The target is a protein from cotton (Gossypium) that contains an AMP-activated protein kinase glycogen-binding domain. Its binding site is built mostly from strands, offering an exposed backbone edge and a neighbouring face rich in nonpolar side chains.

Target sequence: MMQIRNHPLVQKSTHYKDFHQEQKRAVMITWCFGGKRVAITGSWENWKTIEPLHSLGKDFIIIKMLPFGVYHYQFIVDELRRYAPNLPCEFDESGNAYNILDLHVFLNFVFHLDCRFIKQR

The starting design is an 88-residue minibinder: MKLEELEKIDASKLSDEELKDIIKEFAKDGINIEVDVKDGVFTATFTVELKNFTEENIDKILQMIKILHDVAEKNGYKRFKVTIKILQ

The two are predicted to dock like this:
């Protein structure tokens, strides 16, 4: 009686599966509403970490590596908590707004930035 | 090229040859940068394998984007575009 078991494929799948379960995805998050100092905090570390964004002209950017999941986050702009209305967001029962990041569909391994310069002569 | 060295670069004084040399240094770190100018648009494309997309290299890429942005602004281009491609 044979078994077959087979699952030699399963052994290779097991290795692939372990790697996939720990895989993180890159995401770029932007703030385009001004400010001198912009930071982000989010549910990915239970709101315990505040990370500064990098300034780029008038805009601010950060790239994060996060597991699959749904995250909530806020910006801290010159010490004030704010949300980006141009990105997905939700409101809680008290009316506080949070941005939402849904990393259940991969992959954006391609990021784009587009800046216009105001030319003065 | 180390992040601290990149942070000291003054884009307003950067020659084309110095910029080419910096781009070559990024290639040694597995970060390929292609620059194109067309119709007043300065476009930079970064290509990096996922294994090289480390926290340190992300910081270098972001600093280089800032340098290229400042170069494009100083040279009077209308727009600055960046594409980052992460290869598996």
């Amino acid at each position: 009686m044979m078994q077959i078991r087979n699952h030699p494929l399963v052994q290779k799948s097991t290795h692939y599966k372990d790697f996939h379960q720990e895989q993180k995805r890159a995401v770029m998050i932007t703030w385009c509403f001004g400010g001198k100092r912009v930071a982000i905090t989010g549910s990915w570390e239970n709101w315990k970490t505040i990370e500064p964004l990098h300034s780029l002209g008038k805009d601010f950017i950060i790239i994060k590596m996060l597991p699959f999941g749904v995250y909530h986050y806020q910006f801290i702009v010159d010490e004030l908590r704010r949300y980006a209305p141009n990105l997905p967001c939700e409101f809680d029962e008290s009316g506080n707004a949070y941005n939402i990041l849904d990393l259940h569909v991969f992959l954006n391994f391609v990021f784009h930035l587009d800046c216009r310069f105001i030319k003065q002569r | 090229m180390k992040l601290e060295e990149l942070e000291k670069i003054d884009a307003s004084k950067l020659s084309d040859e110095e910029l080419k040399d910096i781009i070559k240094e990024f290639a040694k770190d597995g970060i390929n940068i292609e620059v194109d100018v067309k119709d007043g648009v300065f476009t930079a494309t970064f290509t990096v394998e996922l294994k090289n997309f480390t926290e340190e290299n992300i910081d270098k890429i972001l600093q280089m984007i800032k340098i290229l942005h400042d170069v494009a602004e100083k040279n009077g281009y209308k727009r600055f575009k960046v594409t980052i491609k992460i290869l598996q």

All structures and binding changes described here come from a computational model, and none has been measured.

At the start, the binder's third strand and the loop before it pair with the target's edge, making backbone hydrogen bonds to target Phe109, Phe111, Leu113, Cys115 and Phe117. The binder's third helix lies across target His54, Leu56, Ile61, Ile63, Met65 and Phe117. Each candidate makes substitutions in the current lead, meaning the best binder design so far, and is compared with it.

The first candidate sets Ile84Val against the starting design, and the predicted advantage goes to the starting design. In the binder's third strand, both residues hydrogen-bond through the backbone to target Phe111 and rest against it, so the contacts show no clear cause. Valine is one carbon smaller and may fill the space less well.

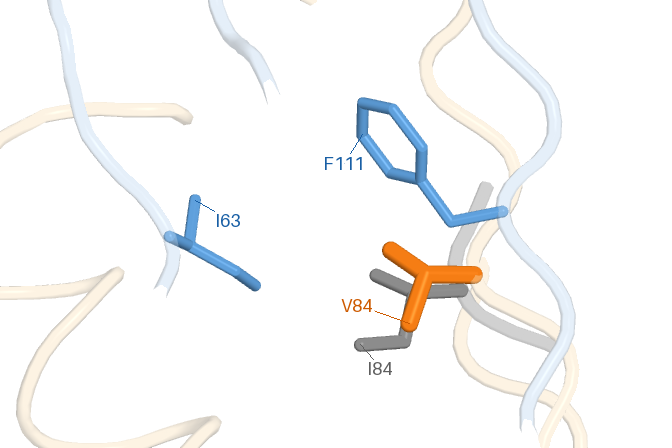
Ile84Val beside target Ile63 and Phe111, with the old side chain in gray, the new one in orange and target residues in blue. Each close-up shows one of several predicted models, with close polar atoms joined by dashes; the text goes by what most predictions agree on, which may be fewer bonds.

Tyr77His is predicted to make the binder neither tighter nor looser than the current lead. This binder loop position only grazes target Phe117 with either ring, so exchanging one polar aromatic for another probably alters little. Tyrosine stays.

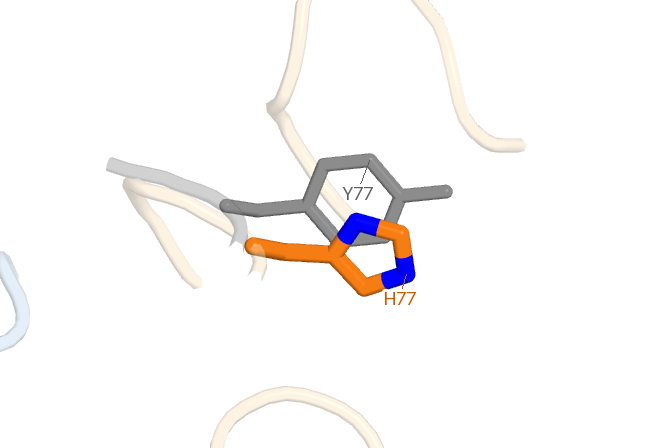
Tyr77His, with no target residue near enough to be drawn.

If Ile65Met and Ile86Val are introduced together, the computed verdict is no change. On the binder's third helix, residue 65 trades contact with target Leu56 for target Ile61. On its third strand, the shorter Val86 keeps the backbone bond and packing with target Phe109 but no longer reaches target Phe111. The two effects could be small or could cancel, and neither substitution is kept.

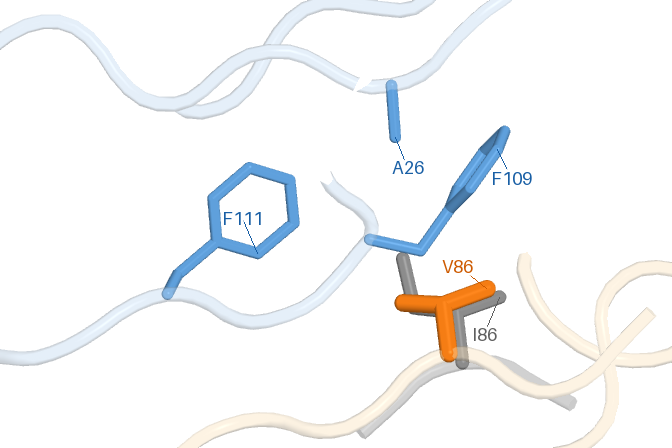
Ile86Val with target Ala26, Phe109 and Phe111.

With Tyr77Leu, the modelled association with the target improves. Leucine, like tyrosine, only brushes target Phe117, so direct contact does not explain the gain. Elsewhere, binder His69 picks up target Cys115, while binder Lys85 loses touch with target Val110. An aliphatic residue in this loop may let the adjoining helix settle in a way that tyrosine and histidine do not. This candidate becomes the current lead.

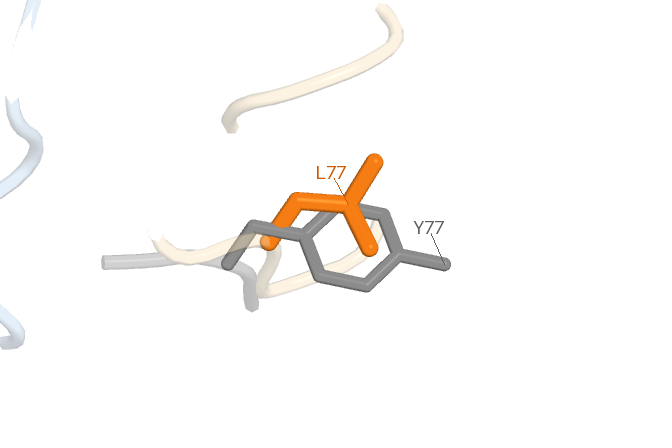
Tyr77Leu, with no target residue within drawing distance.

Taking that lead as the baseline, Phe80Asn lowers predicted affinity. The binder's strand keeps its backbone bond to target Cys115, but the small, polar asparagine gives up the ring's packing against target Cys115 and Phe117. Losing that nonpolar cover is the likely cost, even though binder Lys85 regains target Val110. The substitution is dropped.

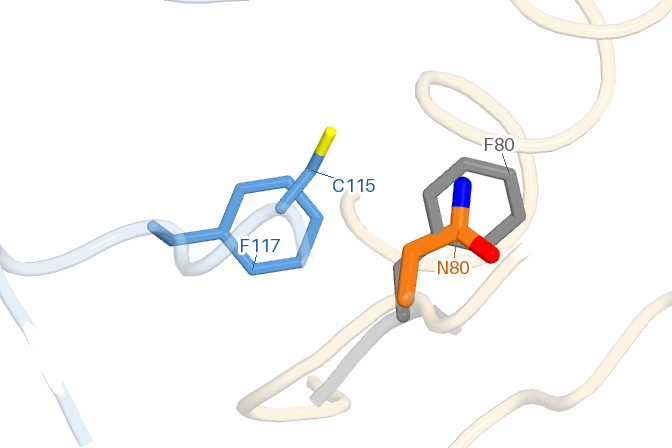
Phe80Asn with target Cys115 and Phe117.

The Glu73Lys substitution seems to do nothing to computed binding. Both side chains lean from the binder's third helix onto target Phe117, which suggests that their carbon stems matter more than their opposite charges. A hydrogen bond also appears between binder Lys66 and target Ser55, without evident benefit. The current lead stands.

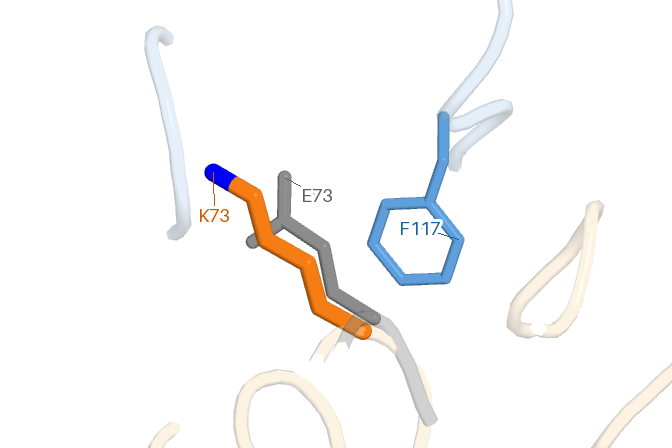
Glu73Lys next to target Phe117.

In Phe80Met versus the current lead, the predicted advantage goes to the candidate. Methionine preserves the backbone bond to target Cys115 and the packing against target Cys115 and Phe117. It is nonpolar, unlike asparagine, and its flexibility may help it fit this version of the interface. Binder Lys66 also bonds to target Ser55, though that bond brought no gain alongside Glu73Lys. Met80 joins Leu77 in the current lead.

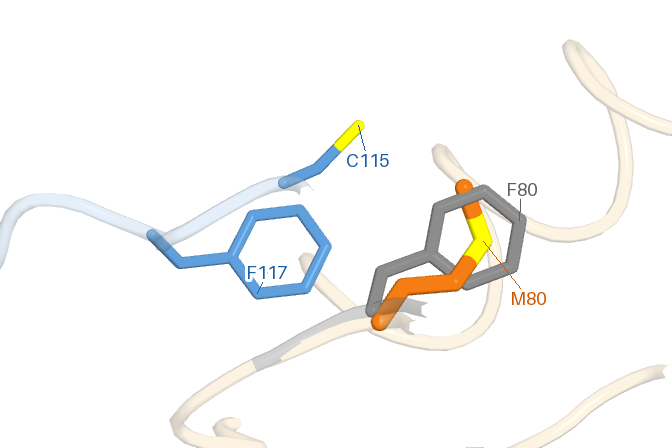
Phe80Met with target Cys115 and Phe117.

Arg79Gly is expected to make a far looser binder. At the start of the binder's third strand, arginine forms a salt bridge with target Asp114 and lies against target Arg116 despite their like charges. Glycine has no side chain to do either, and neighbouring binder Met80 also loses its packing against target Cys115 and Phe117. Because glycine frees the backbone, it may unsettle this whole end of the strand. Arginine is retained.

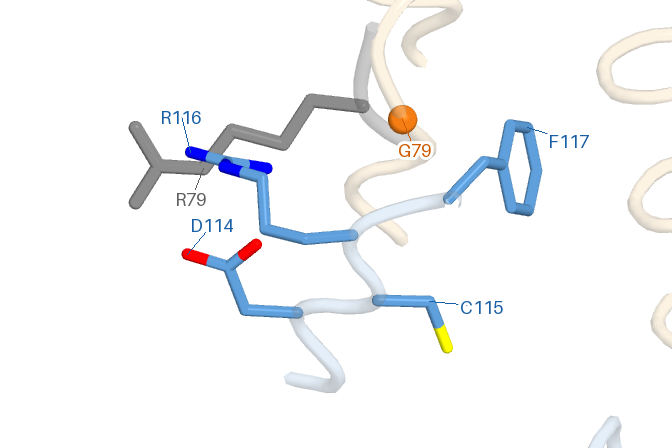
Arg79Gly among target Asp114, Cys115, Arg116 and Phe117.

If Glu49Lys and Ile86Val are introduced, the modelled verdict is impairment. Binder residue 49, in the second strand, has no lasting contact with the target in either form. Binder Val86 holds its backbone bond to target Phe109 but loses the packing against both target Phe109 and Phe111. That loss is a plausible cause, although an indirect effect of the charge reversal cannot be excluded. Both are set aside.

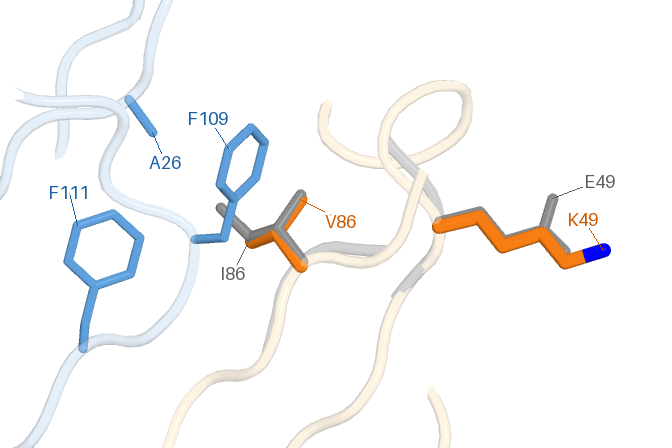
Ile86Val and Glu49Lys, shown with target Ala26, Phe109 and Phe111.

With Lys66Arg, the predicted association seems to hold. Lysine on the binder's third helix hydrogen-bonds to target Ser55, whereas arginine only skims target Ser55 and Leu56. A new bond from binder Gln63 to target His54 may compensate, or such bonds may be worth little where water competes for them. Lysine remains.

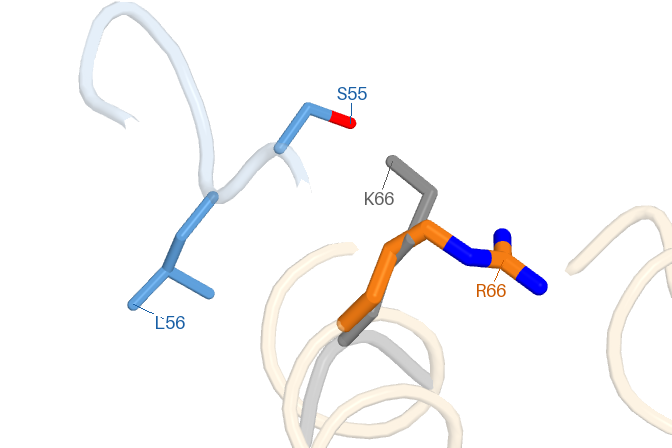
Lys66Arg near target Ser55 and Leu56.

Relative to the current lead, Lys78Glu keeps computed affinity at baseline. This binder loop residue bonds to target Phe117 through its backbone, which either side chain allows. That probably explains why reversing the charge is tolerated. The lead is unchanged.

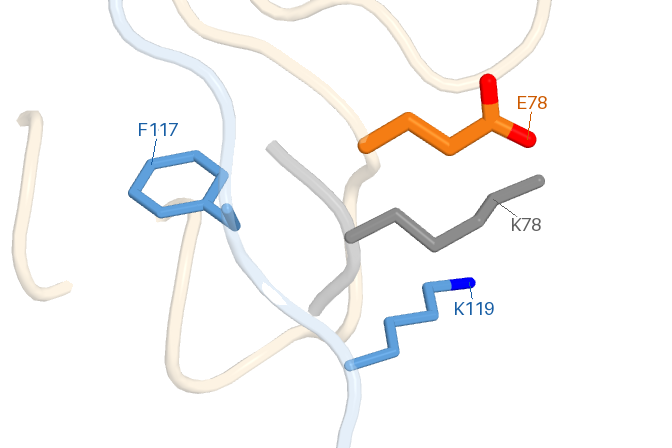
Lys78Glu with target Phe117 and Lys119.

Combining Arg79Asp with Met80Phe seems to hurt predicted binding. Binder Asp79 forms a salt bridge with target Arg116, but the bridge to target Asp114 and arginine's packing are gone, as is the bond from binder Lys66 to target Ser55. Binder Phe80 touches the same residues as methionine. Since the pair also undoes an earlier gain, the loss cannot be assigned to aspartate alone. Neither is carried forward.

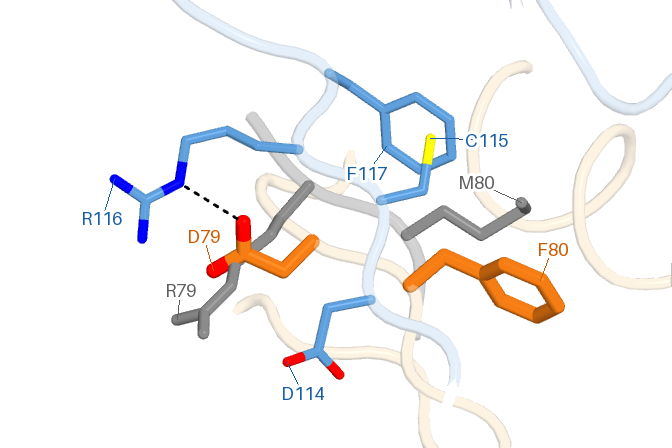
Arg79Asp and Met80Phe with target Asp114, Cys115, Arg116 and Phe117.

When Leu62Val plus Ile86Asp is set against the current lead, the computed advantage lies with the candidate. On the binder's helix, Val62 keeps target His54 and Ile63 while releasing target Ile61. On its strand, Asp86 gives up target Phe111, retains the backbone bond and packing with target Phe109, and adds a salt bridge to target Arg25.

The surrounding contacts shift too. Binder Leu50 meets target Arg25, binder Ile65 gains target Ile61 and loses target Leu113, binder Lys66 exchanges its bond with target Ser55 for contact with target His54, and binder Phe53 leaves target Ile63. The binder appears to reseat itself, and this comparison cannot divide the credit. Both substitutions enter the current lead.

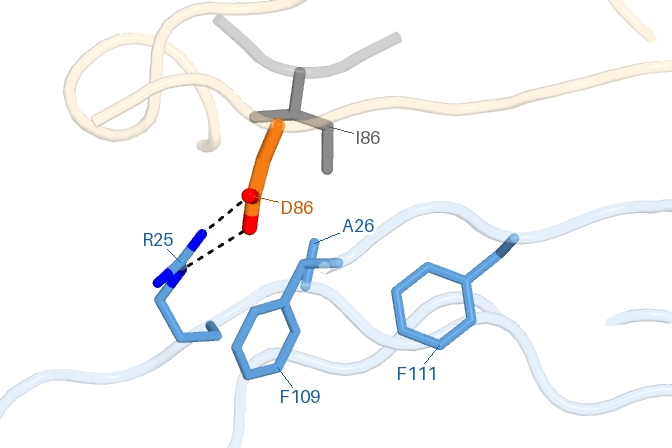
Ile86Asp with target Arg25, Ala26, Phe109 and Phe111.

Val62Leu, a reversal of the helix substitution alone, is predicted to give a much looser binder. Leucine recovers contact with target Ile61, yet binder Lys66 loses target His54. The longer side chain may hold the helix away from its preferred seat, so touching more residues need not mean fitting better. Val62 stays, now with evidence that it matters in its own right.

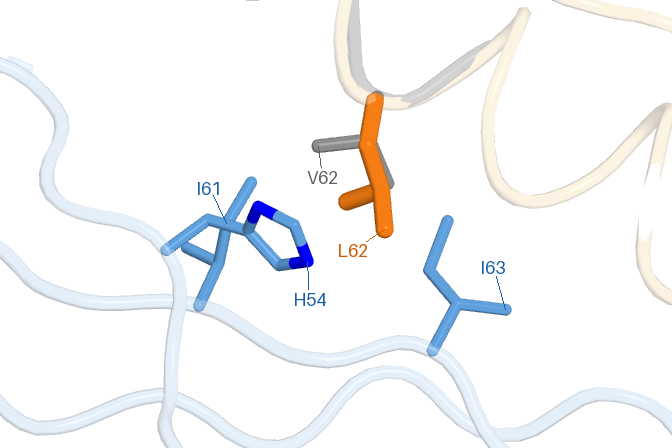
Val62Leu against target His54, Ile61 and Ile63.

If Met80Phe is introduced by itself, the verdict for modelled binding is no change. Both residues make the backbone bond to target Cys115 and cover target Cys115 and Phe117. Methionine's earlier advantage therefore seems to depend on the rest of the interface, with nonpolar bulk being the more consistent need. The lead keeps methionine.

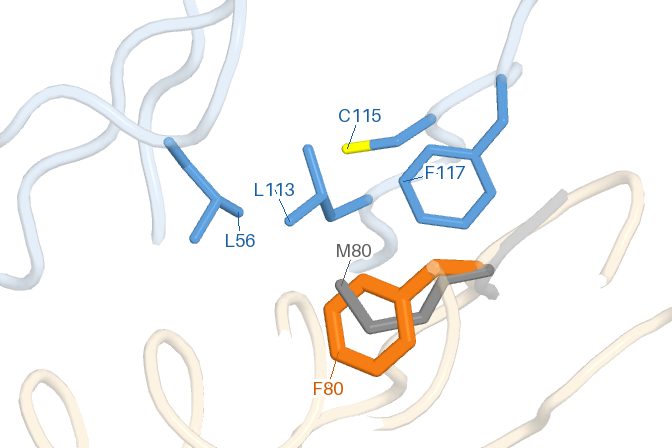
Met80Phe with target Leu56, Leu113, Cys115 and Phe117.

With Asp86Val, the computed association deteriorates sharply. The backbone bond to target Phe109 survives, but the packing there and the salt bridge to target Arg25 disappear. Binder Leu50, Lys66 and Ile84 also lose target Arg25, His54 and Met28, respectively. New contacts from binder Phe53 to target Ile63 and binder Ile84 to target Phe111 do not make up for this. The charge pair probably anchors this end of the strand, and aspartate is kept.

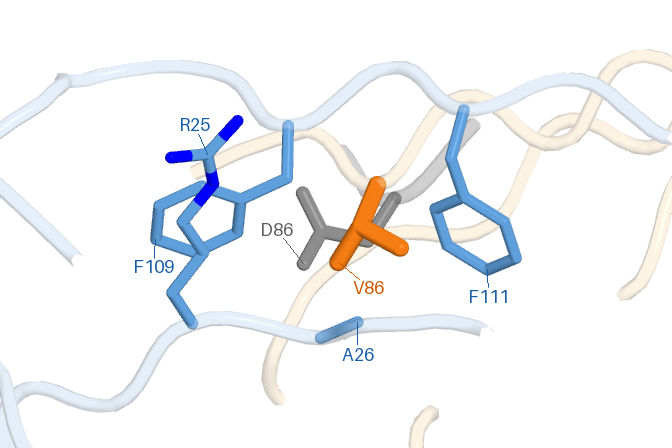
Asp86Val with target Arg25, Ala26, Phe109 and Phe111.

Against the current lead, Lys85Ile leaves predicted affinity at baseline. Either residue on the binder's strand rests on target Val110, so lysine's carbon stem apparently serves as well as a fully nonpolar side chain. Binder Asp86 gains a hydrogen bond to the backbone of target Ala26, with no clear benefit. The substitution is not adopted.

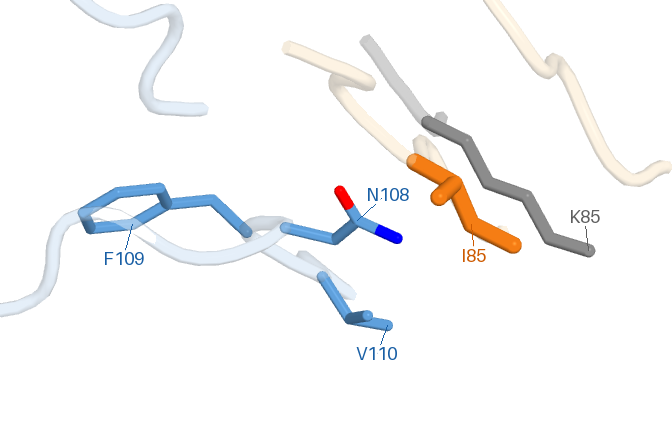
Lys85Ile beside target Asn108, Phe109 and Val110.

Pairing Val62Leu with Lys85Met seems to hurt modelled binding. Binder Met85 keeps lysine's contact with target Val110, while binder Leu62 again adds target Ile61 as binder Lys66 parts from target His54. Leucine is the likelier cause, given its result alone, although the setback is smaller here for reasons the contacts do not reveal. The current lead stands.

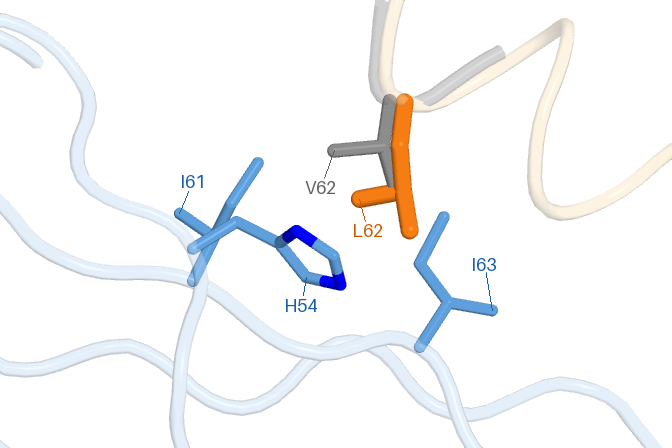
Val62Leu with target His54, Ile61 and Ile63.

For Met80Phe plus Asp86Val versus the current lead, the predicted advantage goes to the lead by a wide margin. Binder Phe80 preserves methionine's contacts. Binder Val86 still bonds to and touches target Phe109, and binder Ile84 gains target Phe111, but the salt bridge to target Arg25 is absent. Since Met80Phe alone is neutral in this lead and Asp86Val alone is very costly, the missing bridge is the probable explanation. Neither is kept.

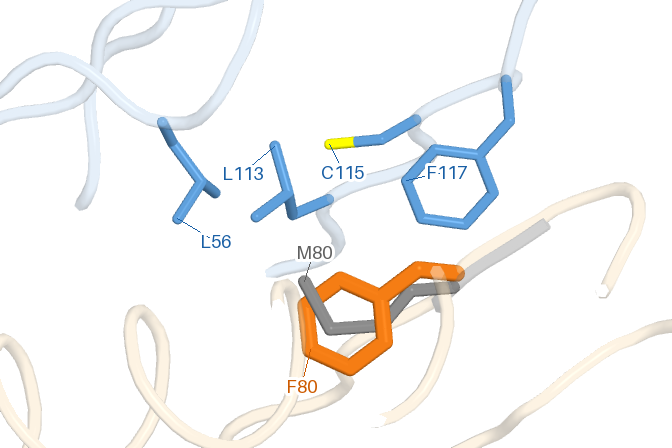
Met80Phe among target Leu56, Leu113, Cys115 and Phe117.

The best design overall carries Leu62Val, Tyr77Leu, Phe80Met and Ile86Asp. It is predicted to bind far better than the starting design, and its interface is modelled with confidence.

Final sequence: MKLEELEKIDASKLSDEELKDIIKEFAKDGINIEVDVKDGVFTATFTVELKNFTEENIDKIVQMIKILHDVAEKNGLKRMKVTIKDLQ

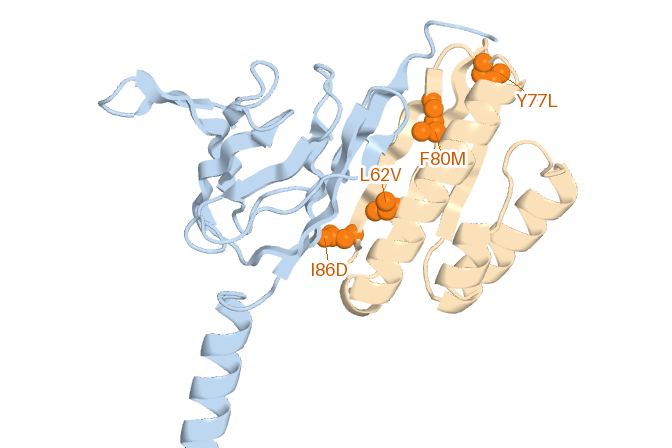
The whole final complex, with the target in pale blue, the binder in pale orange and the side chains that differ from the start as orange spheres.

The predictions favor a binder that pairs a strand with the target's edge from Phe109 to Phe117 and secures each end with a salt bridge: binder Arg79 to target Asp114, and binder Asp86 to target Arg25. Between them, they favor a large nonpolar residue, methionine or phenylalanine, at binder position 80, and isoleucine over valine at 84. On the helix covering target His54 and Ile63, compact valine is preferred at binder position 62, at least alongside Asp86. Leucine is preferred in the binder loop at 77, probably for an indirect reason.

Binder positions 66, 73, 78 and 85 tolerate the substitutions tried, including charge reversals at 73 and 78. What the predictions disfavor in the binder is glycine at 79, a small polar residue such as asparagine at 80, a return to leucine at 62, and valine in place of the negative charge at 86.